# A helical minibinder on the surface of VirB7

The surface we are looking at was a patch of strands and loops, with aromatic side chains in the middle and polar and charged ones around them. It belonged to VirB7, a putative type IV secretion system lipoprotein from Bacteroidota, and a 68-residue minibinder covered it with two helices.

The target sequence: MKRILFAILIFFALSGCSNNTPVNSNIPYASVSFAIDVAISGADNELREGMLGNSKIYTTKHPATLSTSFGRYGYSGVVVVRAYDDLLYAFDICCTNEVDRNIALESDGFFLKCPKCGSIFEIGNGYGIVNKGPAIQPLKNYKVTEYSGDRYQISN

The starting binder: MTEEEKMERYREFMYRVEDALKQMREEYKRERKRNGGLSAAEEREMYRRMREAVKRMIEEYRREMAQQ

Co-folded model of the target and the binder:
Amino acid sequence: MKRILFAILIFFALSGCSNNTPVNSNIPYASVSFAIDVAISGADNELREGMLGNSKIYTTKHPATLSTSFGRYGYSGVVVVRAYDDLLYAFDICCTNEVDRNIALESDGFFLKCPKCGSIFEIGNGYGIVNKGPAIQPLKNYKVTEYSGDRYQISN
Amino acid sequence: MTEEEKMERYREFMYRVEDALKQMREEYKRERKRNGGLSAAEEREMYRRMREAVKRMIEEYRREMAQQ
Repeated sequence: MKRILFAILIFFALSGCSNNTPVNSNIPYASVSFAIDVAISGADNELREGMLGNSKIYTTKHPATLSTSFGRYGYSGVVVVRAYDDLLYAFDICCTNEVDRNIALESDGFFLKCPKCGSIFEIGNGYGIVNKGPAIQPLKNYKVTEYSGDRYQISN
Repeated sequence: MTEEEKMERYREFMYRVEDALKQMREEYKRERKRNGGLSAAEEREMYRRMREAVKRMIEEYRREMAQQ
């Protein structure tokens, strides 16, 4: 136990992180509810297992096939990413500096970039942490829940 | 080194990881085309190799940065 605690404290000190995981507090609430199918034959197959770094953006204008008429896509839209740990993560595509529903972050592999202020966020590790300012808060994240073999629900 | 410089170096490193993944996927596509396809087992092994390669690259980078 003491050895594990010592290793954890050294890790946090080296990373420069506080004991708290930062969470988003400034993106307005909007409901998130849609399903995706990442099977090789599914509509969202670019997100299938092993497609590390691939991401897909869902909005009311470009909805998930499994939720075309009833999907809810958060404040500015939702990006789903196959992270480098081979798990799926989801984030609102609203820049945490601009906080403008109509300014969508643009995906670039493991990162999202704000076209207005130039902030950069890492999505490839599943945390949505700011890589480059002026933004200071992480992206707003959403739950990704497997409910069938290759089907996932994205929700808040 | 400043925090901004550390984050920029990390970002550039992650672009190189992404490029390596793209190259591995392209090589896989060429091998599949050349050989008339891969078995399910061979495809799973290819994805396993890709995941392990990314893991090793990130672990090596973290080790390098811990020495600074």

Every structure and change in binding here came from a prediction model, so take them as plausible estimates rather than measurements. Each mutant was built on the best design so far, and mutations always refer to the binder.

## The arginines and the aromatic center

We began with R11S/R51K. On helix 1, R11 lay against the target's F111 and I120 and hydrogen-bonded to N131; on helix 2, R51 formed salt bridges with target E49 and D86. Predicted binding was far weaker, with no reliable placement of the binder. Both sites may have needed arginine's reach.

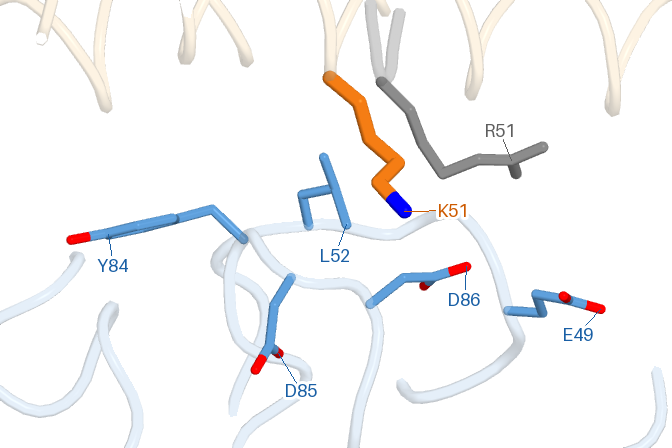
R51K near target E49 and D86, with the old side chain gray, the new one orange and target residues blue. Each close-up shows one of several predicted models, with close polar atoms joined by dashes; the text counts only contacts that most of the models share.

Y15L/R51M/R62L changed R51 again, along with Y15, which hydrogen-bonded to target D108 and touched F111, and R62, which had no steady partner. This was predicted to destabilize the complex severely, leaving its arrangement uncertain. Leucine and methionine could not supply those polar bonds, a plausible cause.

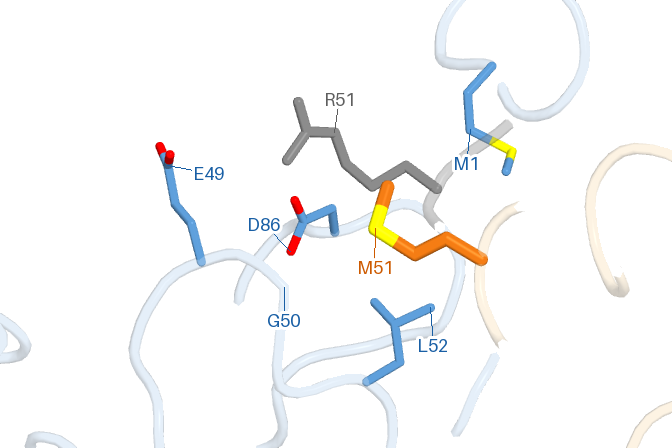
R51M near target E49, G50, L52 and D86.

M7L/M14L replaced two methionines: M7 met target N131, and M14 nestled against target Y84, F110 and F111. Predicted binding fell sharply, and no dependable pose emerged. Branched leucine may have fitted those rings less well than flexible methionine.

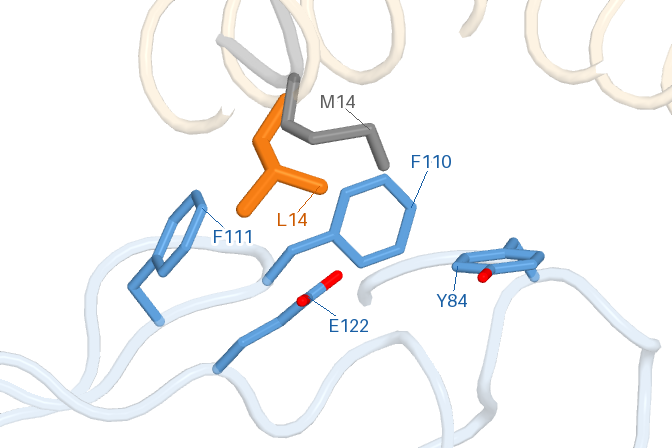
M14L laid onto the earlier pose, with target Y84, F110 and F111.

In M7R/E18D/R44K, M7 had touched target N131, E18 had sat near the like-charged target D108, and R44 had lacked a steady contact. Predicted binding was stronger, making this the best design so far. R7 added a hydrogen bond to N131's backbone and D18 rested on target F110, though binder Y10 lost its hydrogen bond to target E122. The added bond or reduced repulsion could have explained the gain.

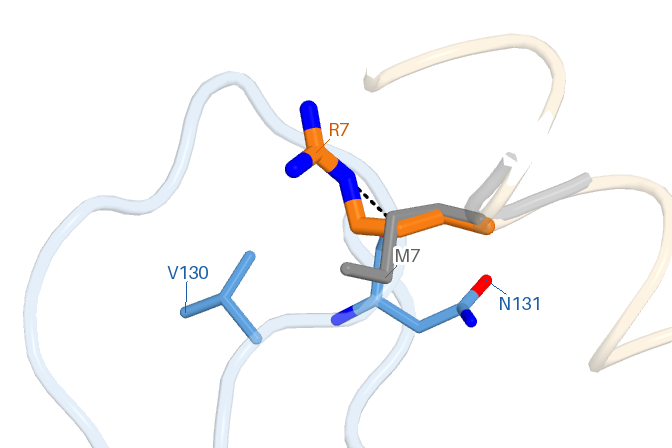
M7R beside target V130 and N131.

M14L/V17L/V54A altered M14 among the target's aromatic rings, V17 on target F110, and V54 on target L52. Modelled binding weakened greatly. L14 touched target F111 and E122 but no longer Y84 or F110, L17 stayed on F110, and A54 only grazed Y84. Poorer coverage of the rings was a likely cost.

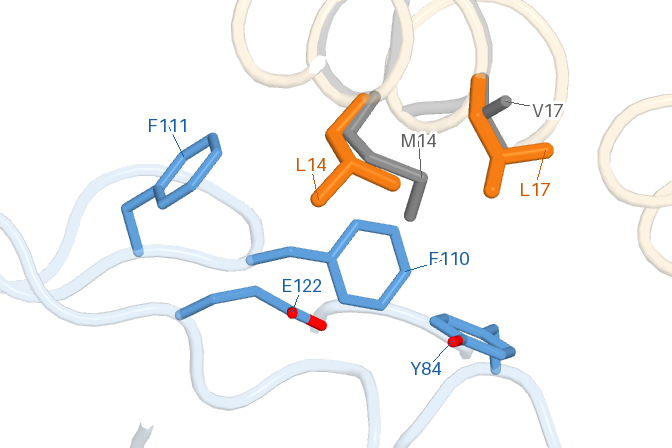
M14L/V17L with target Y84, F110, F111 and E122, the old binder laid onto the new pose.

Next came Y10N/Y15I/V54I. Y10 had touched target F111 and E122, Y15 target D108 and F111, and V54 target L52. Predicted binding was essentially unchanged, and the mutant was set aside. The binder sat differently: N10 met target D85, I15 had no steady partner, and I54 covered the aromatic rings, perhaps compensating for the tyrosines.

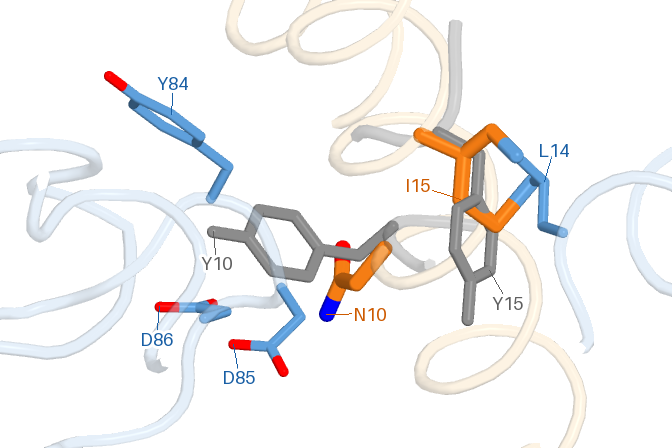
Y10N/Y15I with target Y84, D85 and D86, the old binder laid onto the new pose.

## The loop around target G50 and the neighboring strands

Before R25E/M50K, R25 lay on target M51 and hydrogen-bonded to the backbone of L52, while M50 just brushed target G50. The pair was predicted to stabilize the complex and was carried forward. E25 still touched M51, K50 hydrogen-bonded to G50's backbone, and binder V54 gained contact with target Y84. Lysine's amine may have suited an exposed loop carbonyl, although neither mutation was tested alone.

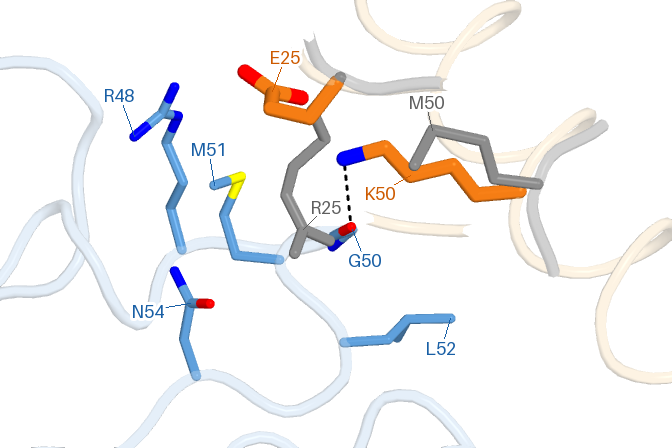
R25E/M50K beside target R48, G50, M51 and L52.

Y15W/K50R exchanged that lysine and Y15, now hydrogen-bonded to target D108 and K113. Expected binding was much weaker, and the binder could not be placed with confidence. Either larger side chain might have spoiled the hydrogen-bond geometry.

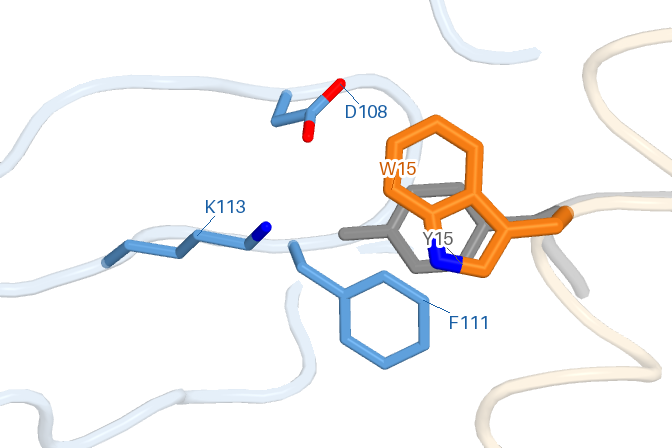
Y15W laid onto the earlier pose, with target D108, F111 and K113.

E25Q/I58L involved E25 on target M51 and I58 on target Y84. Predicted binding held about level, so neither mutation was kept. Both replacements retained those partners, and binder V17 settled against target F110. Apparently position 25 did not require a negative charge.

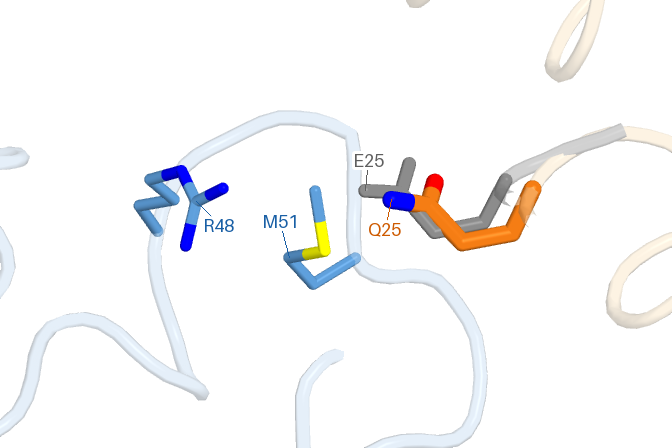
E25Q beside target R48 and M51.

R11Y/L21Y/R51M replaced both arginines from our first mutant, plus L21, which leaned on target L52 and F110. The predicted destabilization was large, with no trustworthy pose. Lost polar bonds or crowding by the tyrosines could have been responsible.

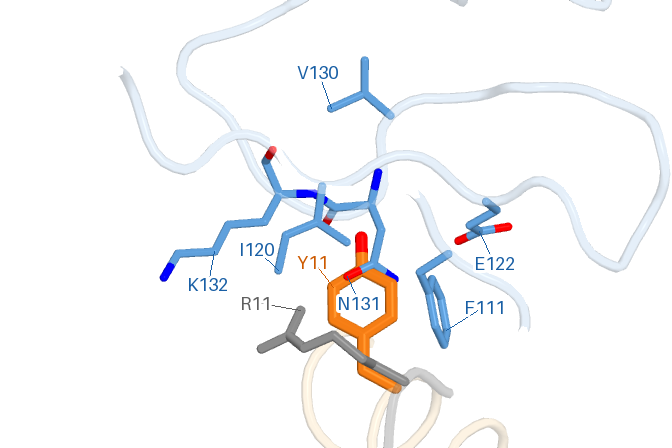
R11Y laid onto the earlier pose, with target F111, I120 and N131.

In V17L/K50V, V17 had skimmed target F110, and K50 had bonded to target G50. Computed binding was far weaker. The binder shifted, with L17 against F110 and V50 against target L52, while V54 left target Y84. Valine's side chain cannot donate a hydrogen bond, which may have loosened the hold on the loop.

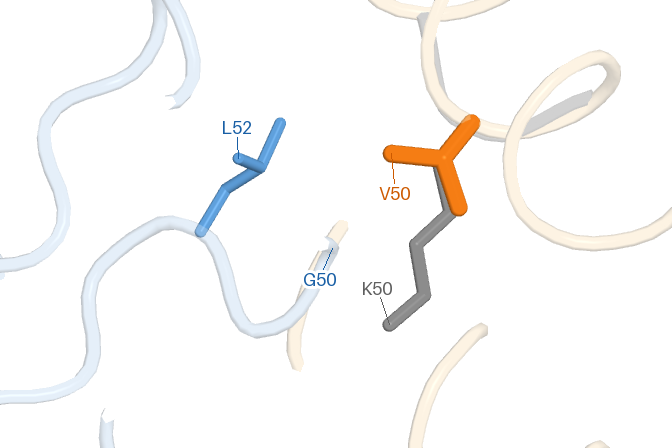
K50V with target G50 and L52, the old binder laid onto the new pose.

## Helix 1 across target F110 and F111

M14L/D18N/K50Q changed M14 at the aromatic center, D18 on target F110, and K50 at target G50. Predicted binding dropped steeply, and no clear pose remained. Every mutant carrying M14L had fared badly, casting suspicion on it without isolating it.

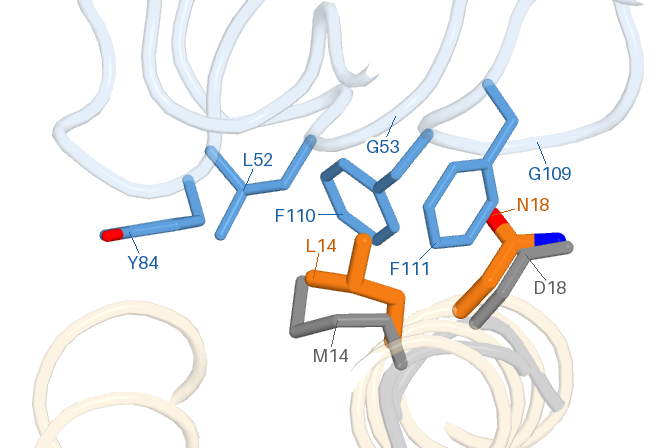
M14L/D18N laid onto the earlier pose, with target Y84, F110 and F111.

R11A/M14Q replaced two residues a helical turn apart, both touching target F111. It was predicted to destabilize the complex greatly, and the binder's position was unresolved. A tiny alanine and a polar glutamine probably offered the rings too little hydrophobic surface.

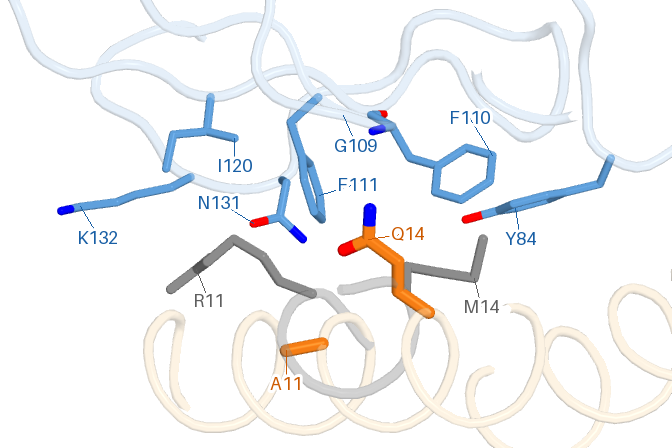
R11A/M14Q with target Y84, F110, F111, I120 and N131.

R11L/E25R altered R11, at target F111, I120 and N131, and E25, at target M51. Modelled binding was much weaker, with no reliable pose. Earlier designs had accommodated R25, so losing R11 was the likelier cause.

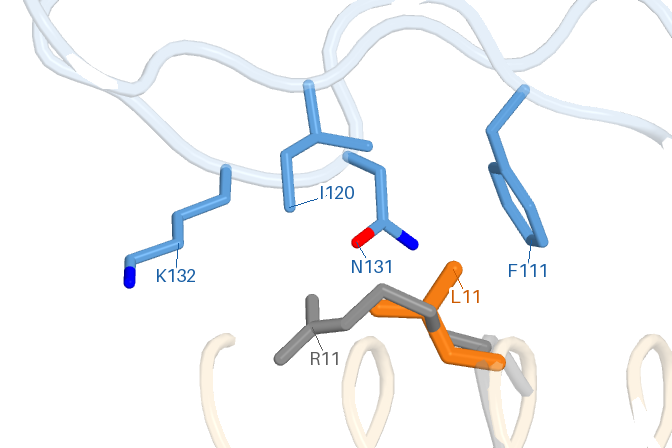
R11L laid onto the earlier pose, with target F111, I120 and N131.

## Helix 2 along target E49 and Y84

Before E25F/Y47E, E25 touched target M51, and Y47 lay over target E49 and G50. Predicted binding became far weaker. F25 found no steady partner, and although E47 formed a salt bridge with target R48, binder K50 lost its bond to G50 and binder R51 its bridge to E49. The new pairing seemingly came at the expense of more useful ones.

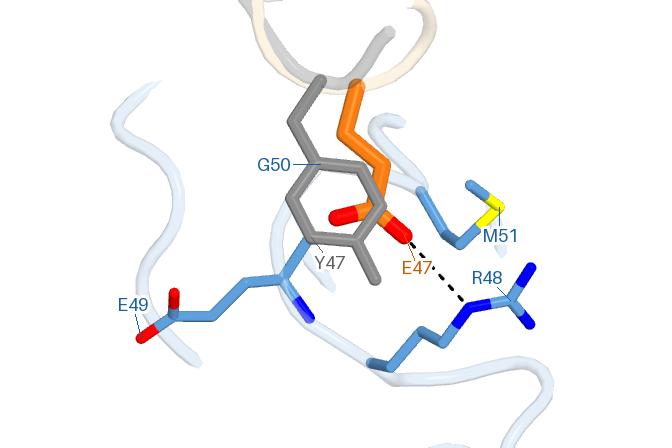
Y47E beside target R48, E49, G50 and M51.

R11T/E25I/I58W changed R11 at target F111, I120 and N131, E25 at target M51, and I58 at target Y84. The complex was predicted to be far less stable, and its geometry was uncertain. Threonine probably lacked arginine's reach, though bulky tryptophan might also have interfered.

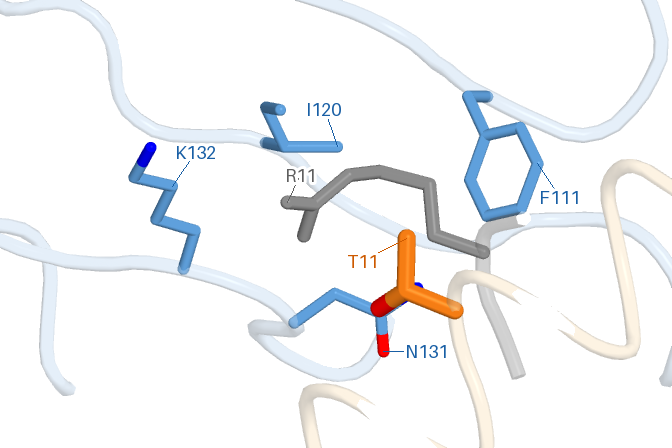
R11T near target F111, I120 and N131.

Y47A/I58L replaced Y47, over target E49 and G50, and I58, on target Y84. Predicted binding was stronger, and both mutations were kept. A47 touched E49, L58 stayed on Y84, and binder E43 reached target I40. Since I58L had made little difference alongside E25Q, the smaller residue at 47 may have helped helix 2 settle, though the contacts did not establish that.

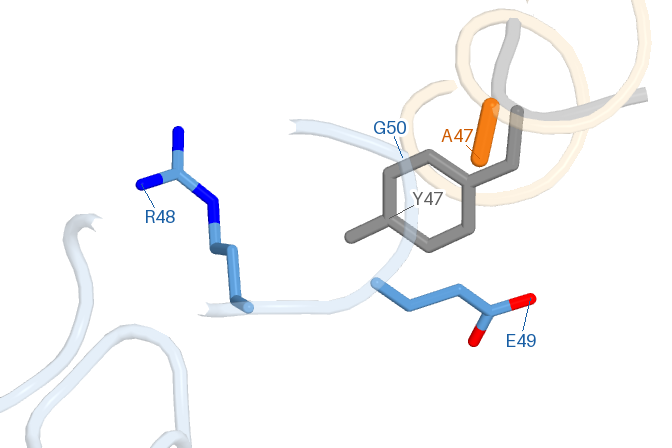
Y47A beside target R48, E49 and G50.

## The whole interface

The best design overall carried M7R/E18D/R25E/R44K/Y47A/M50K/I58L, and its predicted binding was far stronger than the starting binder's, with a confidently modelled interface.

Its sequence: MTEEEKRERYREFMYRVDDALKQMEEEYKRERKRNGGLSAAEEKEMARRKREAVKRMLEEYRREMAQQ

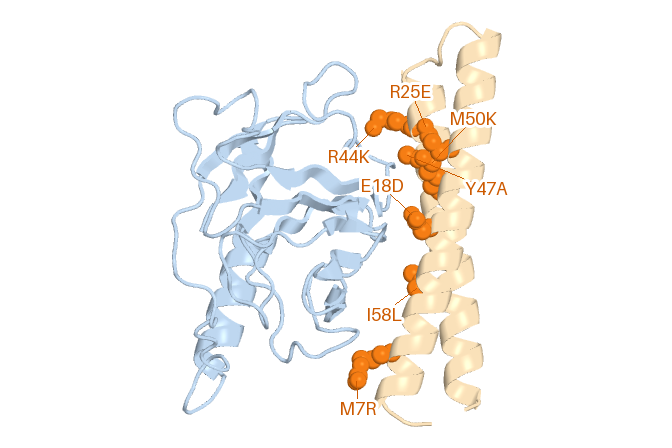
The final complex, with the target pale blue, the binder pale orange and side chains that differ from the start as orange spheres.

So what did this target want? At the center, the predictions favored flexible M14 against target Y84, F110 and F111, supported by the binder's hydrophobic L21, V54 and L58. Around it, they favored long, positively charged side chains: R7 and R11 at target N131, K50 at the backbone of target G50, K44 at target E49, and R51 bridging target E49 and D86. In this pose, they also favored Y15 bonding to target D108 and K113, a short aspartate at 18, glutamate or glutamine at 25, and a small alanine at 47.

They disfavored mutants that replaced R11, M14, K50 or R51, enlarged V17, or combined an acid at 47 with an aromatic at 25. Because mutations always came in groups, each single-position preference remained an inference.